The target is the ribulose bisphosphate carboxylase small subunit domain-containing protein from Cylindrospermopsis.

Target sequence: MVGIHQFPTDSLPKYGLLHLYPVFGQNSPPLSLVTLDTQEKIRQVLSQGYKITVEYVDKRRFSMGSWQTCGNLHISDYAQAVFALESCLLEHAGEYVRLVVIDPKLKRRVIETIIQRP

Starting minibinder: QEEDEEENRRLALQYANVFKRYAELSSIDSAIDLAKRAVRRAKRRKNPKQIKILLKALKKFDPGDEEIEKLIKEIEKQ

This is the structural model for those sequences.
């Protein structure tokens, strides 16, 4: 597993090929679709033993609560959770996307946070 | 109007970085698969703004891969 120690806060590892001119030398918040606050929340809940599911729903089905899953259920790995959220945000642009935190002991959804709205 | 164009440019950079990160940390195939799914969905939803953003992102990401070049040309023919 690779993404744990090199990513967004220290995300510019010193290699020239990954240093795009306009973002080079900045506090790399533009490098990710997932905000630093959301990345921190993901890391925090996973370190507490919770699991994450990423969900989406289009505008027409939002009122019916017909959310669908992006990727795997009950993700426990930080890199996989960020990949699932990033790919969902990119693929489902213009739709609702949320982060769902699950308590595996109680088998219950304990937090549902909307990350993207249409 | 200028705010929309700046946001689109920012999104294209962010999308390109997602593709680059996926290719570096997982595989080029996973980045290609994501790009194909996103384009297919944008077409299905008739969202030309998203297609334009994705095209810009793919051009910034272009790692010299033949599948990425094919995808760019397919999008541009439409």

Every structure and binding outcome here comes from computation, not experiment.

With F19L+L25G in place, predicted binding is much weaker than for the starting design, our baseline until a mutant beats it. Binder F19 rests against target L90, and binder L25 against target F83. The mutant cannot be placed reliably on the target. Glycine removes a hydrophobic side chain and may loosen helix 1, though the two changes are not tested separately.

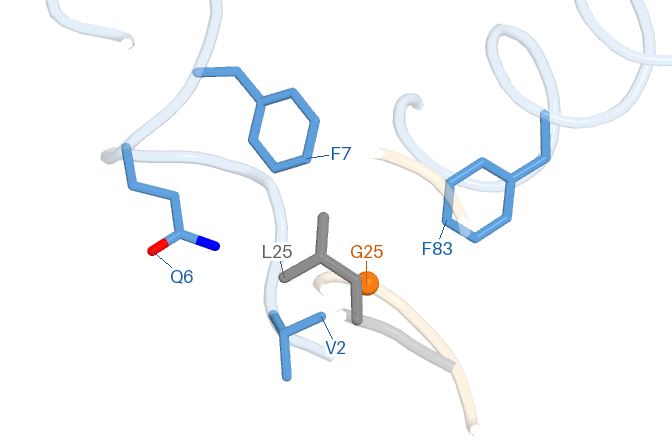
L25G laid onto the baseline pose near target V2, Q6, F7 and F83, with the old side chain gray, the new residue orange and target residues blue. Only one of the repeated predictions is pictured each time, with dashes for its possible hydrogen bonds; the discussion ignores those that don't recur across predictions.

Once L11W+V18Y is in the sequence, affinity is expected to be far lower. Binder L11 only grazes target L33, whereas V18 nestles among target L33, E86 and L90. No dependable binding mode emerges, possibly because tyrosine is too large for the space valine fills.

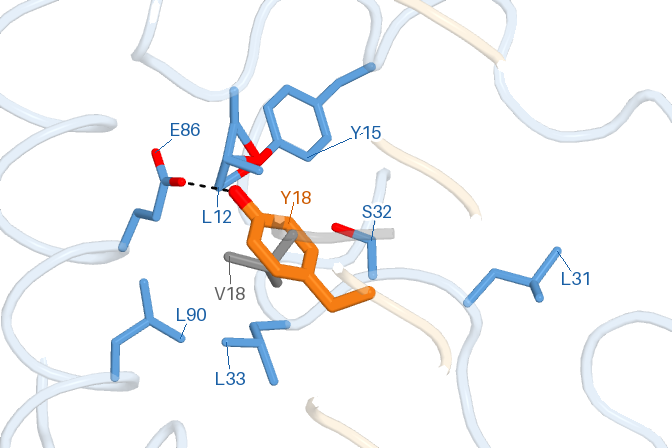
V18Y with target L31, S32, L33, E86 and L90.

It seems that R37L+R41E is highly unfavorable to modelled binding. On binder helix 2, R37 forms a salt bridge with target E91, while R41 pairs with target E95 and hydrogen-bonds to target H92. The mutant has no convincing placement. Removing both positive charges and adding a negative one probably suits this acidic patch poorly.

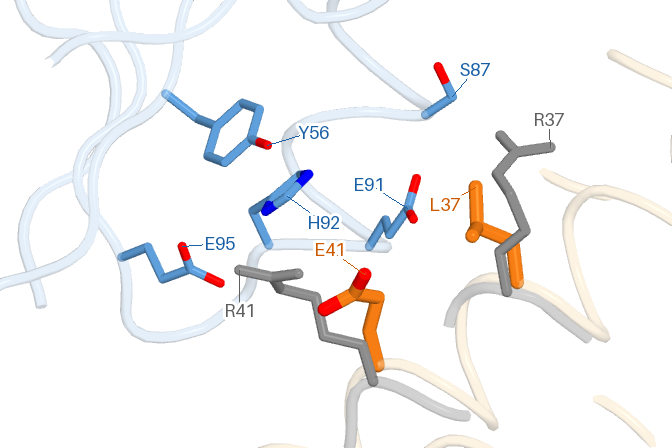
R37L+R41E laid onto the baseline pose near target E91, H92 and E95.

With Y22W+L54K, computed binding is far weaker than the baseline's. Binder Y22 lies against target F83 and hydrogen-bonds to its backbone, and binder L54 just brushes target L90. The new contacts are uncertain, but tryptophan may be too bulky, and lysine would bring a charge close to a nonpolar side chain.

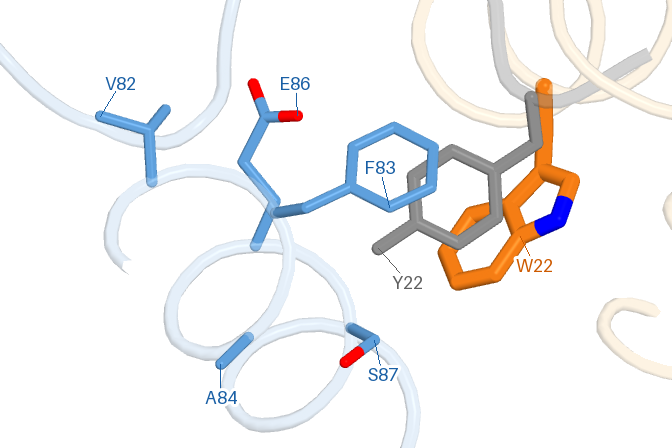
Y22W beside target F83, E86 and S87.

Once V18Q+E24M is introduced, predicted affinity is lower. Binder Q18 keeps valine's contacts with target L33 and L90 and adds hydrogen bonds to the target backbone at L31 and L33. Binder M24 reaches target S28 and P29, whereas E24 has no stable partner. However, the binder shifts, and its L34 and R41 lose their packing on target S87 and E91, respectively. New hydrogen bonds need not improve an interface as a whole.

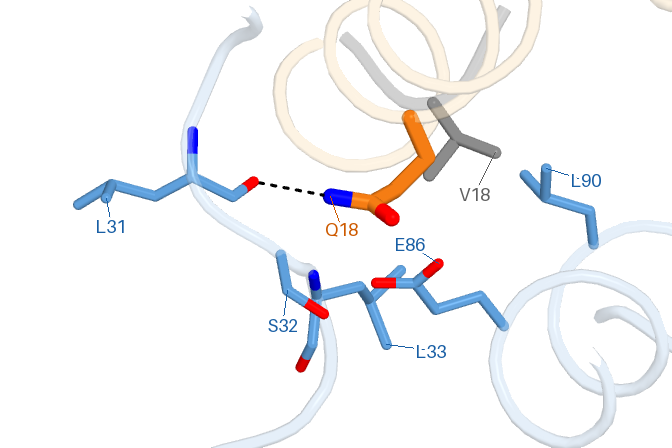
V18Q with target L31, L33, E86 and L90, the old binder laid onto the new pose.

N17P+L54V appears very damaging to predicted binding. In the baseline, binder N17 leans on target L31 and binder L54 hardly reaches target L90. The mutant yields no trustworthy complex. Proline lacks the backbone NH a helix needs and may distort helix 1, while the shorter valine would probably fall further from target L90.

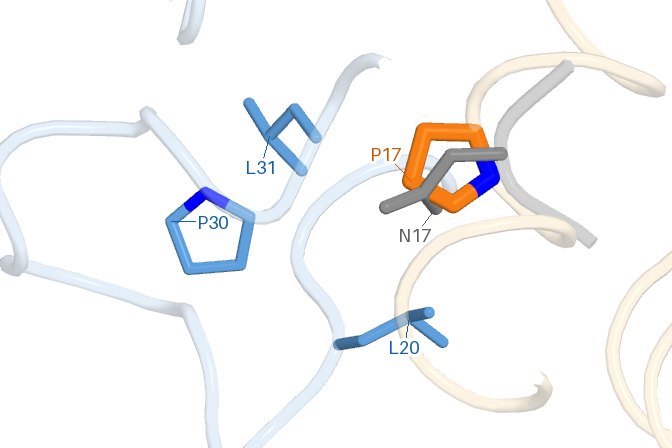
N17P laid onto the baseline pose near target L20, P30 and L31.

With R21L+R45L in place, binding is predicted to be much weaker. Binder R21 forms a salt bridge with target E86 and a hydrogen bond to the backbone of target L31, and binder R45 pairs with target E95. Leucine can make neither kind of interaction, which may be why no clear binding mode is found.

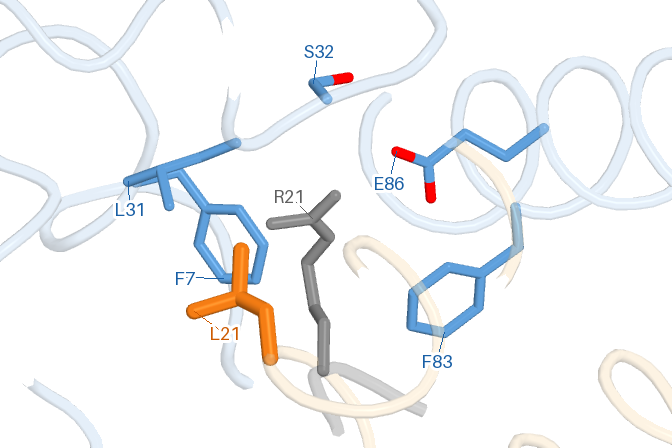
R21L laid onto the baseline pose near target L31, S32, F83 and E86.

Once Q14E+F19W is in the sequence, computed affinity drops sharply. Binder Q14 sits against target P30 and L33, and binder F19 against target L90. The mutant's position is unresolved. An extra negative charge may be unwelcome on a face that meets several target glutamates, or tryptophan may crowd target L90.

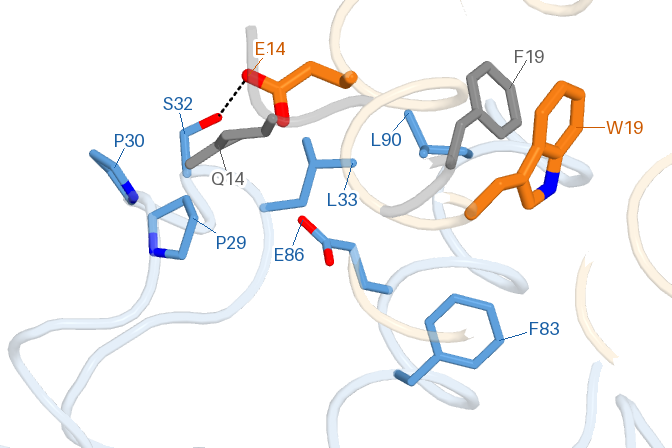
Q14E+F19W with target P30, L33, E86 and L90.

It seems that Y15R+I53S is strongly unfavorable to predicted binding. Binder R15 touches target L33 and L90 as tyrosine does, and position 53 has no lasting target contact before or after. The binder shifts, and its Y22 and Q50 lose hydrogen bonds to the target backbone. These contacts do not clearly explain so large a drop; poorer packing at 15 or within the binder is possible.

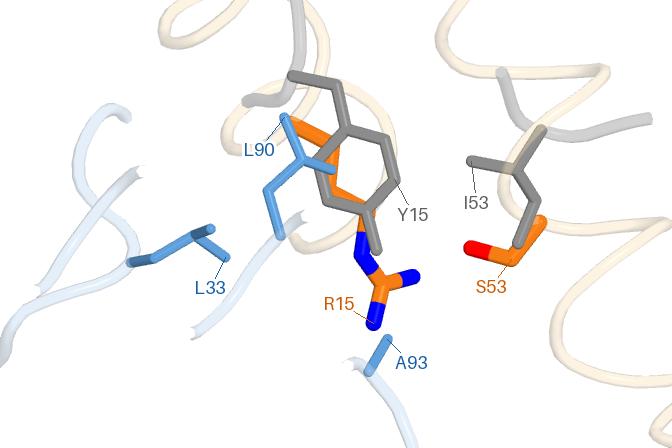
Y15R+I53S with target L33, L90 and A93.

With Y15E+R41Q, modelled binding falls far below the baseline. Glutamate puts a charge where the binder's tyrosine ring covers target L33 and L90, and glutamine cannot reproduce the salt bridge from binder R41 to target E95. Either could explain why the mutant has no reliable placement.

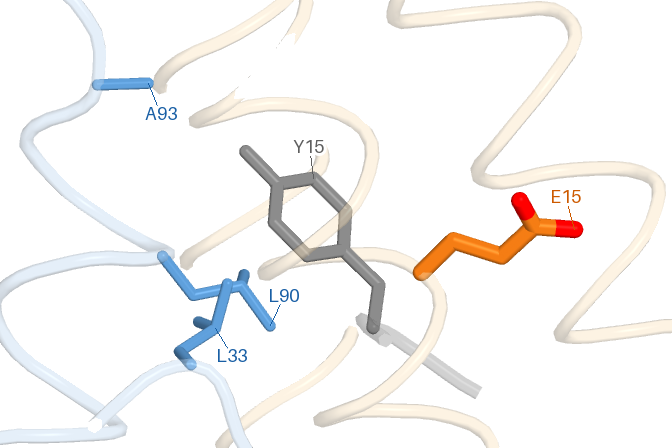
Y15E laid onto the baseline pose near target L33, L90 and A93.

Once K20R+R37E is present, affinity is expected to be lower. Binder position 20 makes no consistent target contact as either lysine or arginine. Binder E37 loses arginine's packing and salt bridge with target E91, and the binder docks differently. The charge reversal is the likelier cause.

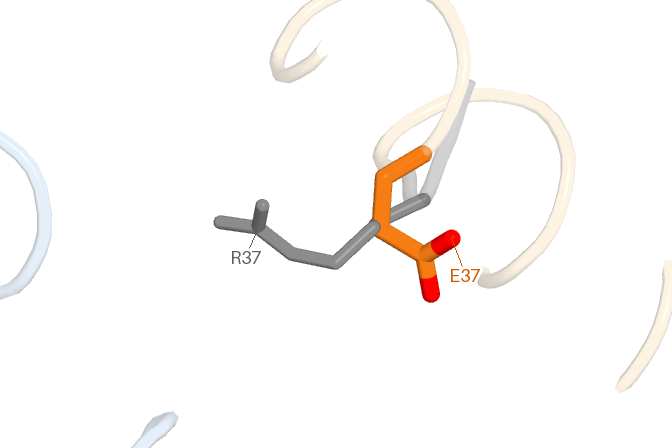
R37E with the old binder laid onto the new pose and no target residue close enough to draw.

Q14R+Y15V looks highly unfavorable to computed binding. In the baseline, binder Q14 and Y15 both lie against target L33, with Y15 also covering target L90. The mutant's contacts cannot be read with confidence, but valine may be too short to span those leucines, and it is a relatively poor helix former.

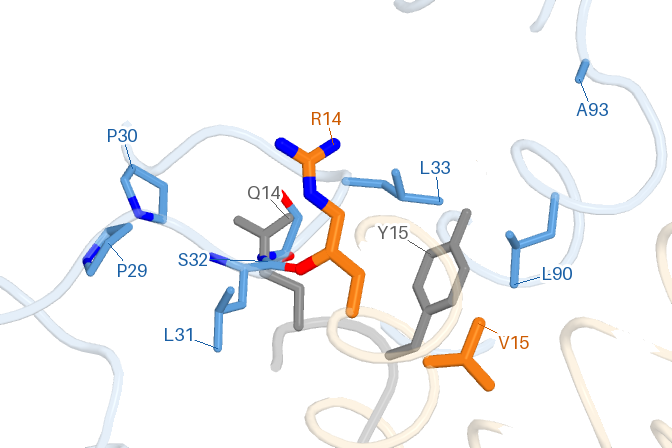
Q14R+Y15V with target P30, L33, L90 and A93.

With L11V+N17L in place, predicted binding is much weaker. Binder L11 only skims target L33, and N17 rests on target L31. No well-defined complex results. The original contacts do not explain this, since leucine would seem a reasonable neighbor for target L31.

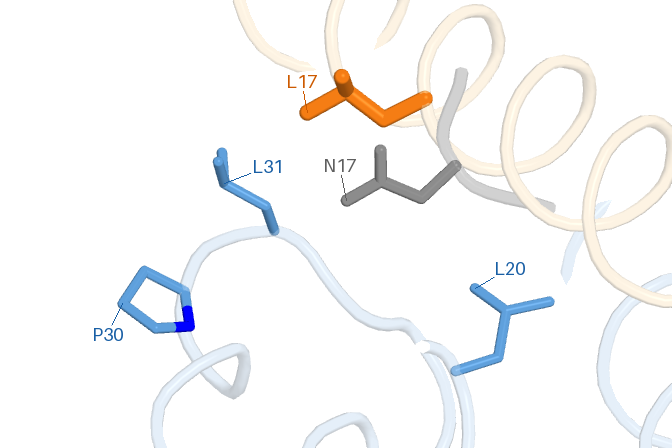
N17L near target L20, P30 and L31.

Once F19L+L54F is in the sequence, predicted affinity is higher, and this mutant becomes the baseline. Binder L19 retains phenylalanine's contact with target L90, while F54 on helix 3 now packs against that same residue, which L54 only brushes. Binder A38 gains contact with target L90 and E91, and binder L34 with target E91, although Y22 and Q50 lose their hydrogen bonds to the target backbone. Better enclosure of target L90 plausibly outweighs that loss. F19L also appears in the first mutant, which suggests that L25G is the problem there or that L19 needs F54 alongside it.

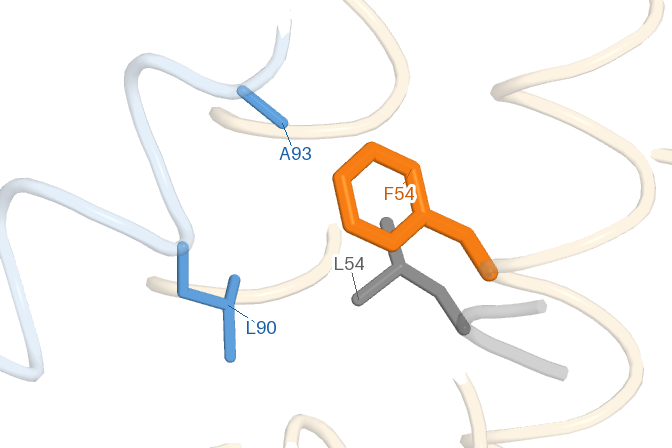
L54F beside target L90 and A93.

It seems that R21K+F54W, placed in this new baseline, is very unfavorable to modelled binding. Binder K21 keeps the salt bridge with target E86 but now packs against the target's Y15 instead, and binder W54 still touches target L90. The binder shifts, so its A38 leaves target L90, its N17 loses a hydrogen bond to the backbone of target L31, and its R45 approaches the like charge of target R61. Preserving charge and aromatic character apparently does not preserve the fit.

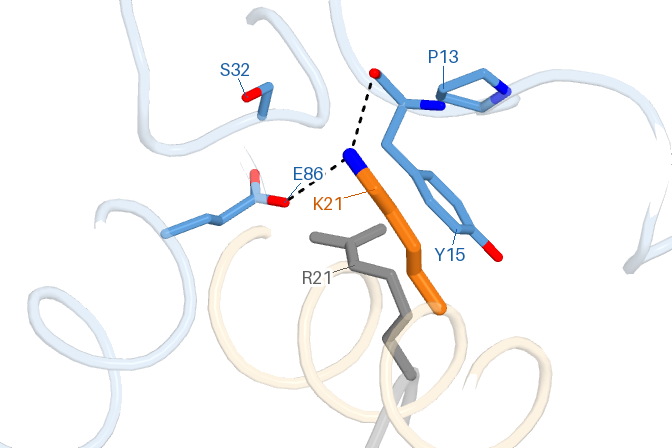
R21K with target P13, Y15, S32 and E86.

With L25W+L34F, computed binding is far weaker than the baseline's. Both larger side chains keep the leucines' partners, with binder W25 adding target F7 to F83, and binder F34 adding target S87 to L90 and E91. Yet binder R37 stops packing against target E91, and A38 loses target L90 and E91. The added bulk may prop helix 2 away from the surface.

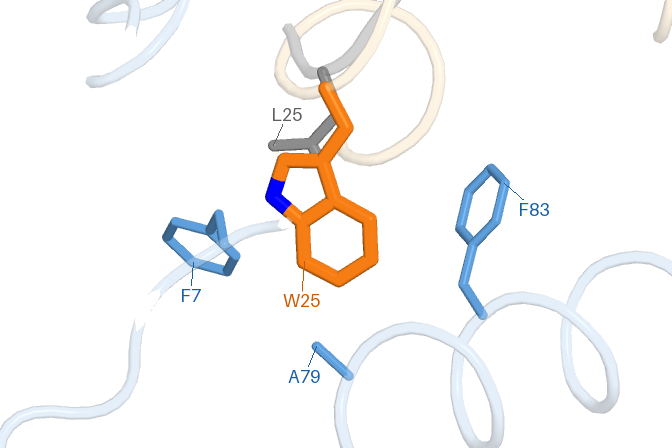
L25W near target F7, A79 and F83, the old binder laid onto the new pose.

Once N17A+Y22H is added, affinity is predicted to be higher, and both changes are kept. Binder A17 rests on target L31 without asparagine's hydrogen bond to that residue's backbone, but binder R21 now bonds there instead. Binder H22 preserves the contact with target F83 and adds a hydrogen bond to target S87. Alanine may stabilize the helix and leave room for R21, while histidine offers a compact polar ring. Neither change can take the credit alone.

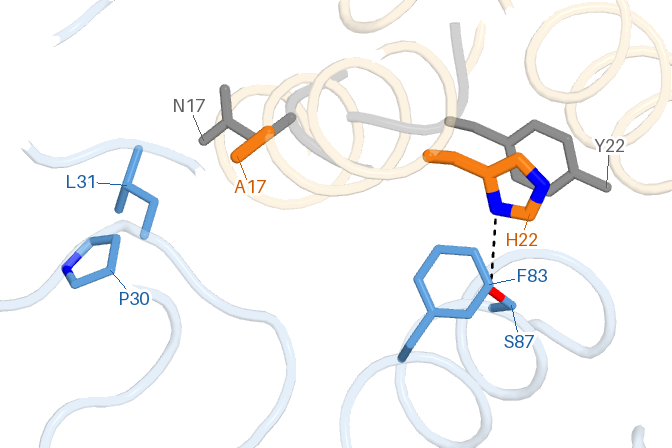
N17A+Y22H with target P30, L31, F83 and S87.

The best design overall carries N17A+F19L+Y22H+L54F and is predicted to bind far better than the starting design, with a confidently modelled interface.

Final sequence: QEEDEEENRRLALQYAAVLKRHAELSSIDSAIDLAKRAVRRAKRRKNPKQIKIFLKALKKFDPGDEEIEKLIKEIEKQ

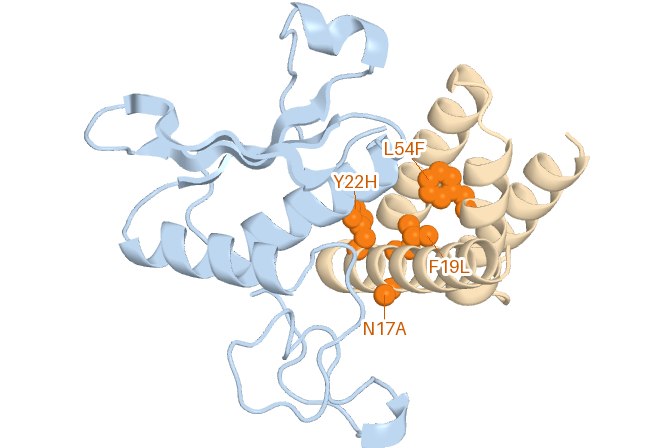
The final complex, with the target pale blue, the binder pale orange and side chains that differ from the start as orange spheres.

The predictions favor a binder that surrounds target L90 with closely fitted nonpolar side chains: Y15, V18 and L19 from helix 1, L34 and A38 from helix 2, and F54 from helix 3. Binder Q14, Y15 and V18 also cover target L33, a small alanine at 17 meets target L31, and H22 and L25 lie against target F83, with the histidine hydrogen-bonding to target S87. Around this center, they favor arginines facing the target's glutamates, with binder R21 at target E86, R37 at E91, and R41 and R45 at E95.

Because the changes come in pairs, the warnings about single positions are inferences. The predictions argue against replacing those arginines, putting charges at binder positions 14, 15 or 54, and introducing proline or glycine into helix 1. They also disfavor excess bulk, such as tyrosine at 18, phenylalanine at 34, or tryptophan at 19, 22, 25 or 54, even where the larger side chain touches more of the target.